# Substitutions in a nanobody against SoxX

The target is the regulatory protein SoxX from Paracoccaceae: MADPAGGLRLLMIEQSGCSYCVAFNRDIAPIYEKTELGAAAPLFHADLREDMPDGVSLASKPFVTPTFILIGPDGQELSRLTGFPGEDFFWPFVEDMITQAQESLDQSALN

The starting nanobody, numbered sequentially along its chain: QVQLQESGGGLVQAGGSLRLSCAASGNYSSDYNGGWYRQAPGKEREFVAGILWDTRIAYADSVKGRFTISRDNAKNTVYLQMNSLKPEDTAVYYCAVIYSDGGSGADSPKYWGQGTQVTVSS

Co-folded model of the target and the binder:
Amino acid sequence: MADPAGGLRLLMIEQSGCSYCVAFNRDIAPIYEKTELGAAAPLFHADLREDMPDGVSLASKPFVTPTFILIGPDGQELSRLTGFPGEDFFWPFVEDMITQAQESLDQSALN
Amino acid sequence: QVQLQESGGGLVQAGGSLRLSCAASGNYSSDYNGGWYRQAPGKEREFVAGILWDTRIAYADSVKGRFTISRDNAKNTVYLQMNSLKPEDTAVYYCAVIYSDGGSGADSPKYWGQGTQVTVSS
């Protein structure tokens, strides 16, 4: 099993009454959790109207649900995907986010 | 209803360039995600490039630095500029457009083009 890439996590911002959030959690989240992407950046959740999880620092306050935010090892936001872009774009965009983060972490180790 | 028409494919020598266009017709909001996939013989269809409604862009690793995606909202057209083409870029290229406005997610209409052949000779 591959370990998460340096402590990456994918934060999903959601809220009660968000039909896209419900559909995502039903149809996509269980699959994501079983993928190599899910192993590299495990999914976790926060409610739009509540405090962010301890140790998480966002670049800006989210206001659309769902919003997907890639969180780095120090709890910092690395990138985000605002809204759900459809399944055909969700997967390649999240893969790009994670891959770029992994490459950046590797480059930082070399410097 | 929205229909997508790809153009710009063809035969080109390695190192050459092509520009693909994907023009949308019909009732069509400027709030959409657009992109390109490709499928080579005997291979699964793979993501090439995408541009989201909020202008975020992503590329497959195999094309980064060589391909550029762009959009002209006035013409409802998504472009893929392909430079430094290699024989391994040979494939049928498909345009995809998905409406996304933050709130319409899973039910968003999804449209695919018929595909345009790109052949890169060595």
């Amino acid at each position: 099993m591959a370990d998460p890439a340096g402590g990456l996590r994918l934060l999903m911002i959601e809220q009660s009454g968000c039909s896209y959030c419900v559909a995502f959690n039903r149809d996509i989240a269980p699959i994501y959790e079983k993928t190599e992407l899910g192993a590299a950046a495990p999914l976790f959740h926060a409610d739009l109207r509540e405090d962010m999880p301890d140790g998480v620092s966002l670049a800006s306050k989210p206001f659309v649900t769902p919003t997907f935010i890639l969180i780095g090892p120090d709890g910092q936001e690395l990138s985000r995907l605002t809204g759900f872009p459809g399944e055909d774009f969700f997967w390649p965009f999240v893969e790009d986010m994670i891959t770029q983060a992994q490459e950046s972490l590797d480059q930082s180790a070399l410097n | 209803q929205v229909q997508l028409q790809e153009s710009g494919g063809g035969l080109v020598q390695a190192g050459g360039s092509l520009r693909l266009s994907c023009a949308a017709s019909g009732n069509y909001s400027s709030d959409y995600n657009g992109g390109w996939y490709r499928q080579a013989p005997g291979k699964e269809r793979e993501f090439v490039a995408g541009i989201l409604w909020d202008t975020r862009i992503a590329y497959a690793d195999s094309v980064k630095g060589r391909f550029t995606i762009s959009r002209d909202n006035a013409k409802n057209t998504v472009y893929l500029q392909m430079n430094s083409l290699k024989p391994e870029d040979t494939a049928v290229y498909y345009c995809a457009v998905i409406y996304s406005d933050g709130g319409s997610g899973a039910d968003s209409p999804k449209y695919w083009g018929q595909g345009t052949q790109v052949t890169v000779s060595s």

All structures and binding changes here are computed predictions, not laboratory measurements.

1. With L52F, R56Y and A58V, the binder is predicted to bind the target less readily. Its original Leu52, Arg56 and Ala58, all in CDR2, rest against SoxX Phe93, with the arginine also reaching the target's Met97 and the alanine its Asp96. The mutant cannot be placed reliably, so its contacts are unknown. Two new aromatic rings may crowd this patch, but no single substitution can be blamed. The starting sequence remains the working design.

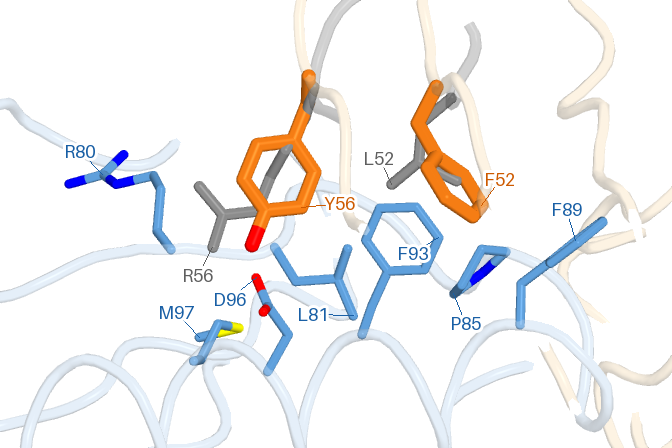
R56Y and L52F overlaid on the earlier pose near SoxX Phe89, Phe93 and Met97, with old side chains gray, new ones orange and target residues blue. Only one of the repeated predictions is pictured each time, with dashes for its possible hydrogen bonds; the text goes by what most predictions agree on, which may be fewer bonds.

2. The pair G34M and A58L is predicted to be unfavorable for binding. In the working design, Gly34 of CDR1 grazes SoxX Phe89, and Ala58 lies against the target's Phe93 and Asp96. No dependable pose emerges for the mutant, which is set aside. Glycine often occupies places with no room for a side chain, although this pair cannot show which substitution does the harm.

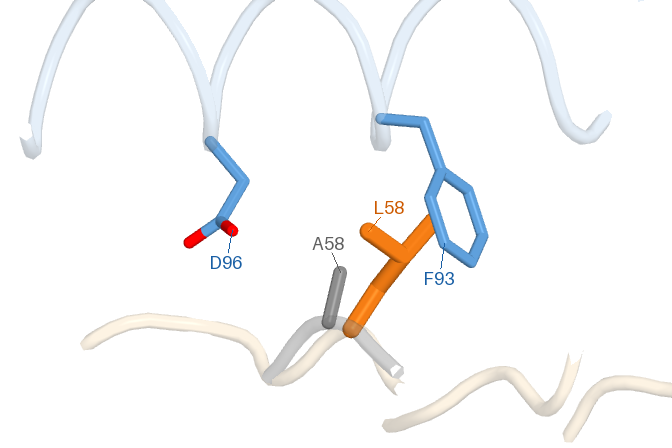
A58L overlaid on the earlier pose beside SoxX Phe93 and Asp96.

3. The modelled grip of the Y59R, D107N and K110T mutant neither tightens nor loosens. In CDR2, position 59 loses a faint contact with SoxX Asp96. In CDR3, Asn107 only brushes the target's Tyr20 and Phe84, and Thr110 gives up the lysine's salt bridge to SoxX Asp88. Binder Arg56 gains a hydrogen bond to the backbone of SoxX Arg80, which may offset that loss. The working design is unchanged.

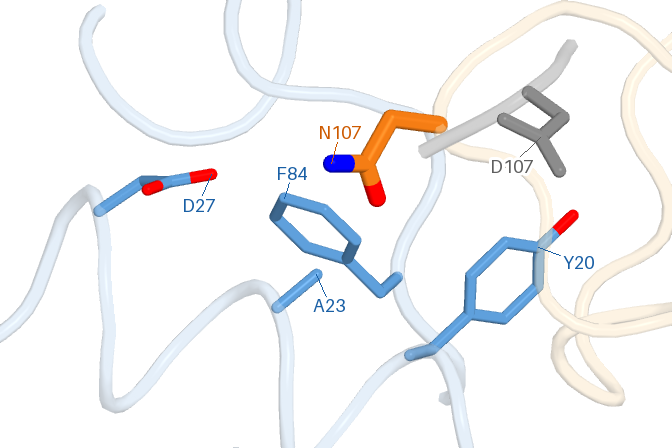
D107N with SoxX Tyr20, Ala23, Asp27 and Phe84.

4. In the D54H mutant, the predicted interaction with the target is weakened. Asp54 in CDR2 has no consistent contact with SoxX, and the mutant's placement is uncertain, so contacts do not explain the result. The aspartate, which is kept, might help to shape its own loop.

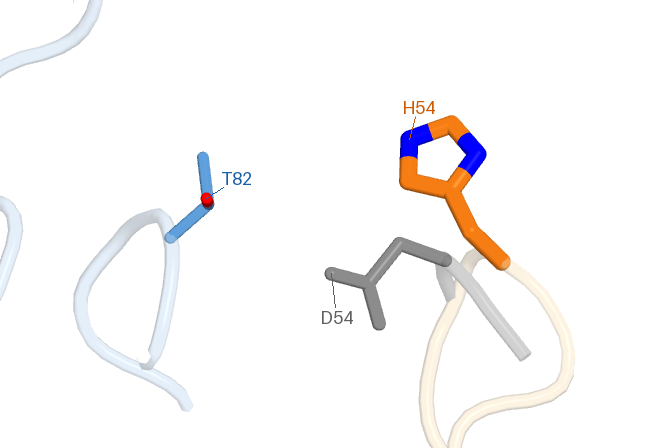
D54H overlaid on the earlier pose near SoxX Thr82.

5. Together, W53T, G102M and G105F are predicted to weaken binding. In the working design, Trp53 of CDR2 lightly touches SoxX Thr82; in CDR3, Gly102 grazes SoxX Val64 and the Gly105 backbone hydrogen-bonds to SoxX Tyr20. The mutant has no trustworthy pose and is dropped. Replacing two glycines could restrict the shapes open to CDR3, though losing the tryptophan could matter as much.

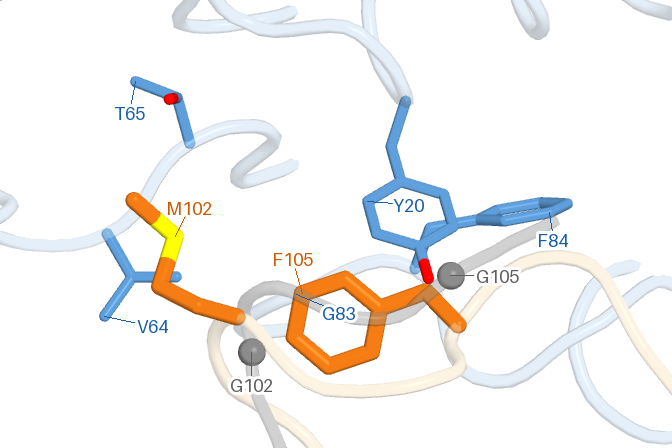
G105F and G102M with SoxX Tyr20, Val64 and Phe84.

6. The combination of R56S, A58L and D107R is expected to improve binding. Leu58 retains alanine's contacts with SoxX Phe93 and Asp96 and also reaches Pro92, while the short Ser56 largely withdraws from the target. Arg107 lies against SoxX Tyr20, though near the like charge of the target's Arg26. The whole binder shifts: its Leu52 now meets SoxX Pro85 and Phe89, and its Trp53 hydrogen-bonds to the backbone of SoxX Thr82. Fuller coverage of this nonpolar patch is a plausible cause, but A58L also appeared in mutant 2, so credit belongs to the set. This becomes the working design.

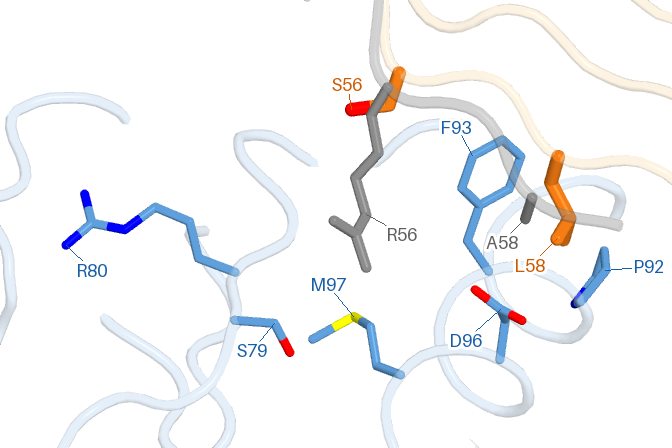
A58L and R56S with SoxX Pro92, Phe93, Asp96 and Met97.

7. With I98A, the binder is predicted to bind the target more readily. Ile98 in CDR3 presses on SoxX Pro85, Gly86 and Phe89, whereas alanine keeps only Phe89. Binder Lys110 meanwhile gains a salt bridge to SoxX Glu87. This lone substitution shows that touching more of the target is not always better: the smaller side chain may let its neighbors settle more comfortably. Ala98 is carried forward.

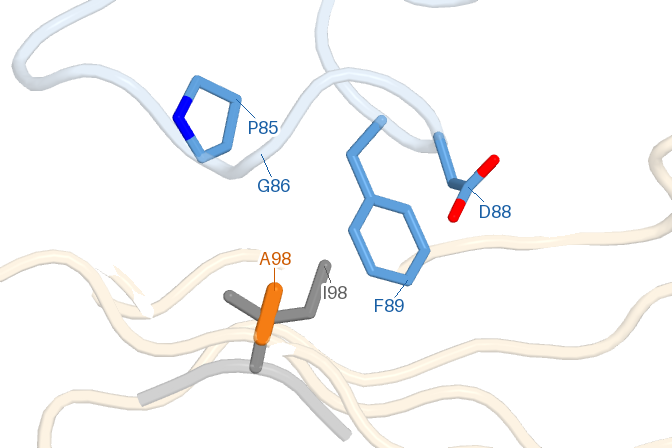
I98A with SoxX Pro85, Gly86, Asp88 and Phe89.

8. The pair S108L and K110S is computed to be favorable for binding. Where Ser108 of CDR3 only skimmed the surface, leucine nestles against SoxX Tyr20, Phe84 and Gly86, an aromatic setting suited to a nonpolar side chain. Ser110 trades the lysine's salt bridges with SoxX Glu87 and Asp88 for a hydrogen bond and close contact with Asp88. Framework Phe47 loses its hold on SoxX Phe89. The new contacts appear to outweigh these losses, and both substitutions join the working design.

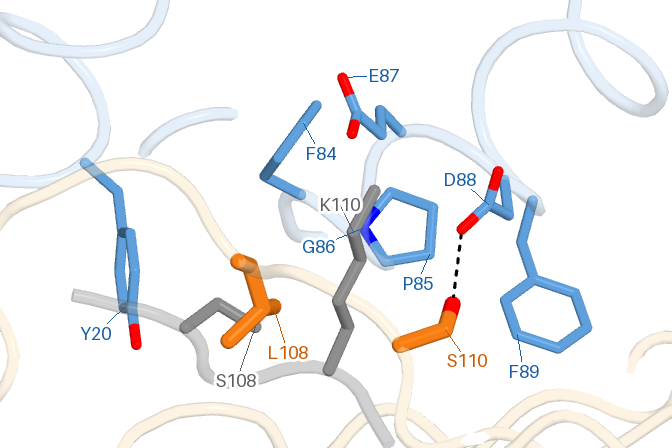
S108L and K110S with SoxX Tyr20, Phe84, Gly86, Glu87 and Asp88.

9. The predicted grip of the G105T and A106Q mutant stays about the same. Both CDR3 positions previously made only glancing contacts. Thr105 still just brushes the target, now at Tyr20, while Gln106 hydrogen-bonds to SoxX Ser19 and rests against it and Ala23. A hydrogen bond at the rim may do little more than replace one with water. Neither substitution is kept.

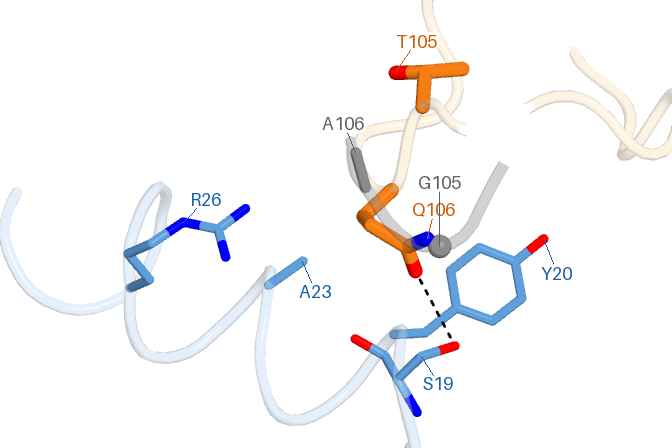
A106Q and G105T with SoxX Ser19, Tyr20, Ala23 and Arg26.

10. In the N33R, D54F and L58P mutant, the modelled interaction is greatly weakened. Asn33 in CDR1 hydrogen-bonds to the backbone of SoxX Pro85 and lies against that residue and Phe89; arginine keeps none of this. Pro58 no longer reaches SoxX Pro92, and Phe54 merely grazes SoxX Arg80. The binder shifts, separating its Leu52 from SoxX Phe89 and its Trp53 from SoxX Thr82. Binder Phe47, Thr55 and Ala96 find new contacts on the target's phenylalanines, apparently too little compensation. The working design stands.

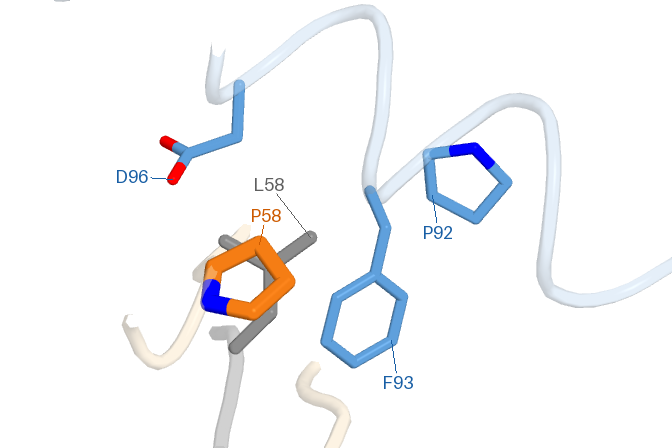
L58P with SoxX Pro92, Phe93 and Asp96.

11. On its own, S110N is predicted to weaken binding. Serine and asparagine both hydrogen-bond to SoxX Asp88 and sit against it, so the contacts do not explain the difference. The larger amide may fit less easily in this spot. Ser110 stays.

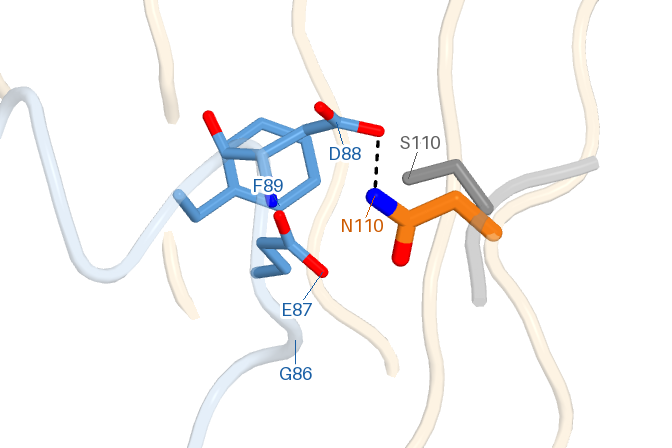
S110N with SoxX Gly86, Glu87, Asp88 and Phe89.

12. The combination of N33W, L58W and R107M is expected to weaken binding sharply. In the working design, Arg107 now lies against SoxX Asp27, Ile28 and Glu87, forming a salt bridge with the glutamate that methionine cannot make. The tryptophans add bulk where Asn33 and Leu58 already meet the target closely. Lost charge pairing and crowding are both plausible, but the mutant has no reliable pose to check them against. It is discarded.

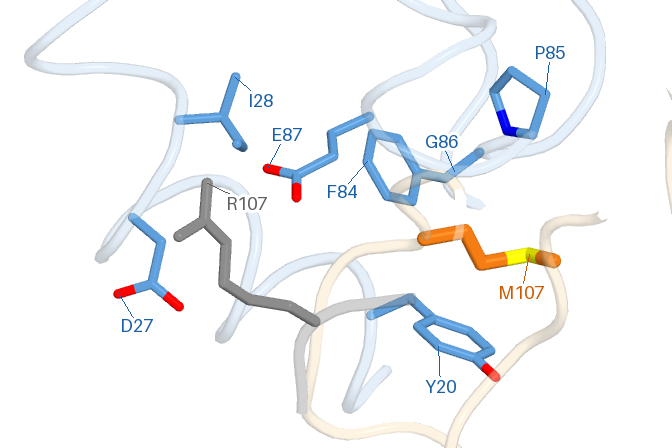
R107M overlaid on the earlier pose near SoxX Tyr20, Asp27, Ile28 and Glu87.

13. With G34M and I57T, the binder is predicted to bind far less readily. Before and after, binder position 34 just touches SoxX Phe89, and position 57 in CDR2 just touches SoxX Phe93, so contacts offer no explanation. G34M also featured in mutant 2, raising the suspicion that a large side chain here disturbs the nanobody's own structure. Neither substitution is kept.

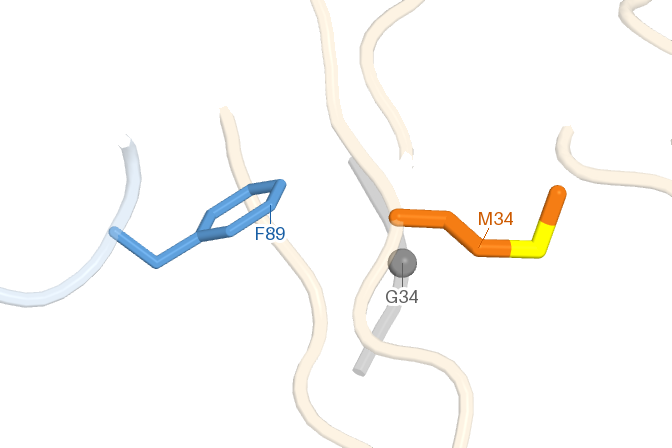
G34M beside SoxX Phe89.

14. S100D is predicted to be neutral for binding. Ser100 in CDR3 skims SoxX Tyr20, whereas aspartate rests against it and forms a hydrogen bond. The cost of stripping water from a charged group may cancel that gain. As in mutant 9, an added hydrogen bond brings no clear benefit, and the working design is unchanged.

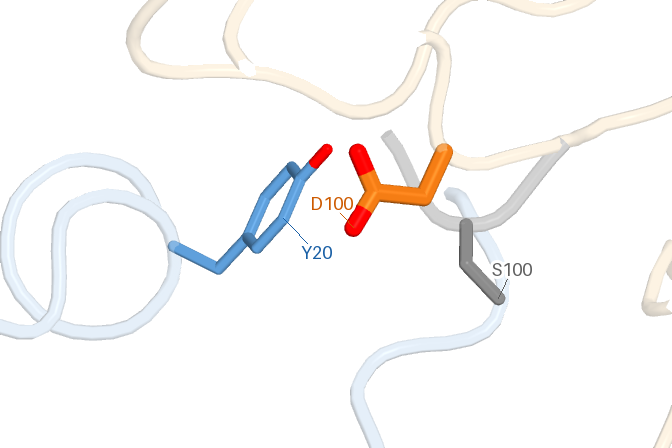
S100D beside SoxX Tyr20.

15. The modelled grip of the G34R, G50L and S110I mutant loosens greatly. Binder Gly34 and Gly50, the latter in CDR2, both graze SoxX Phe89, with Gly50 also near Phe93. Large side chains might take up the space those rings need, and isoleucine lacks the hydroxyl that Ser110 offers SoxX Asp88. These remain inferences, since the mutant cannot be positioned with confidence. It is dropped.

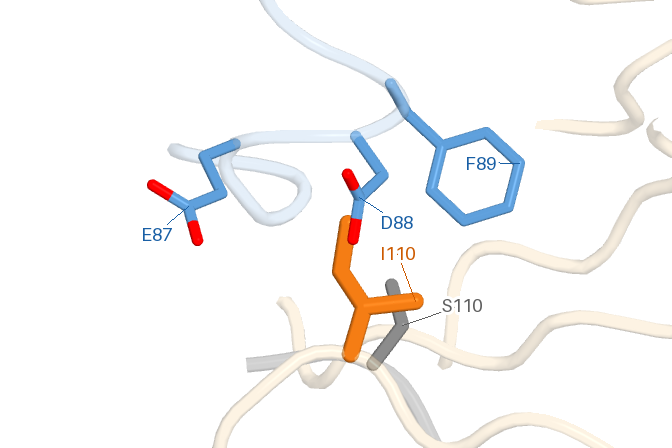
S110I overlaid on the earlier pose near SoxX Glu87, Asp88 and Phe89.

16. Together, S56L, D101E and S104R are predicted to weaken binding. Leu56 makes fuller contact with SoxX Phe93 than serine does. In CDR3, position 101 still only brushes SoxX Tyr20, and position 104 has no lasting contact either way. The contacts do not account for the decline, but they show that extra nonpolar packing is no guarantee of progress. The working design stands.

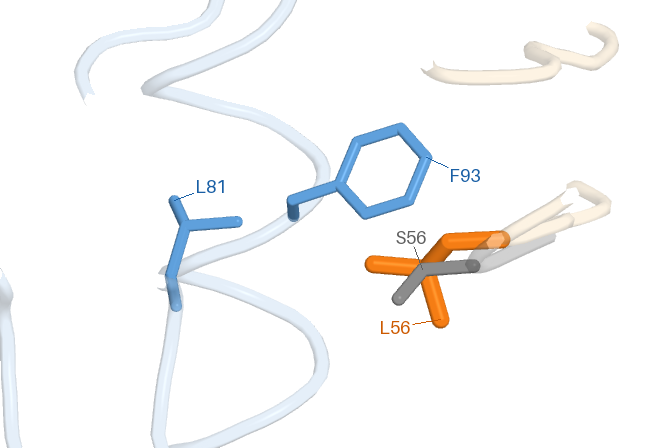
S56L with SoxX Leu81 and Phe93.

17. The combination of G34F, L58M and G105L is expected to weaken binding severely. It replaces two binder glycines that lightly touch SoxX Phe89 and Ala23, along with the leucine that spans the target's Pro92, Phe93 and Asp96. No credible pose results, and the mutant is set aside. Leucine to methionine is chemically mild, so suspicion falls more on the glycines, especially Gly34, although its effect is not isolated.

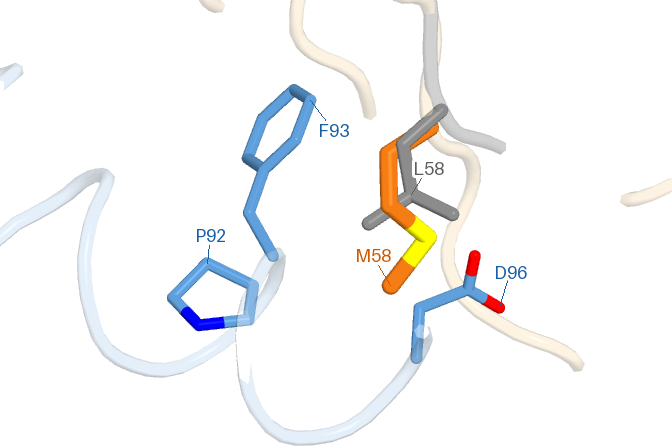
L58M overlaid on the earlier design's Leu58, with SoxX Pro92, Phe93 and Asp96.

The best design overall is mutant 8, which carries R56S, A58L, I98A, D107R, S108L and K110S. It is predicted to bind far better than the starting nanobody, and its interface is modelled with confidence.

Its sequence: QVQLQESGGGLVQAGGSLRLSCAASGNYSSDYNGGWYRQAPGKEREFVAGILWDTSILYADSVKGRFTISRDNAKNTVYLQMNSLKPEDTAVYYCAVAYSDGGSGARLPSYWGQGTQVTVSS

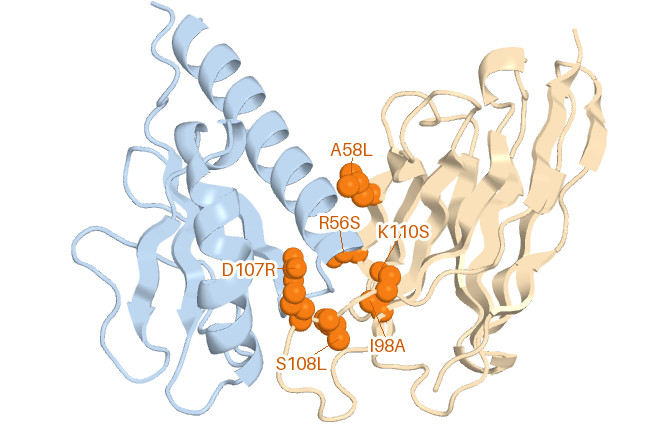
The final complex, with SoxX pale blue, the nanobody pale orange and side chains that differ from the start as orange spheres.

The predictions favor a binder that covers the target's Pro85, Phe89, Pro92 and Phe93 with nonpolar side chains of fitting size. The nanobody supplies leucines at 52 and 58, framework Phe47 and a small residue at 98, where alanine does better than isoleucine. Its Leu108 extends this coverage to SoxX Tyr20, Phe84 and Gly86.

Around that patch, they favor well-placed polar groups. Binder Asn33, Tyr37 and Trp53 hydrogen-bond to the target's backbone at Pro85, Asp88 and Thr82, respectively. A positive charge at binder position 107 pairs with SoxX Glu87, while the small hydroxyl of Ser110 meets SoxX Asp88, against which framework Trp112 also rests.

The predictions argue against asparagine at binder position 110 and histidine at 54, each tested alone. Every mutant with a large residue in place of Asn33 or Gly34 also fares worse, though always alongside other substitutions. Extra hydrogen bonds from positions 100 and 106 to the target's Tyr20 and Ser19 bring no clear predicted gain.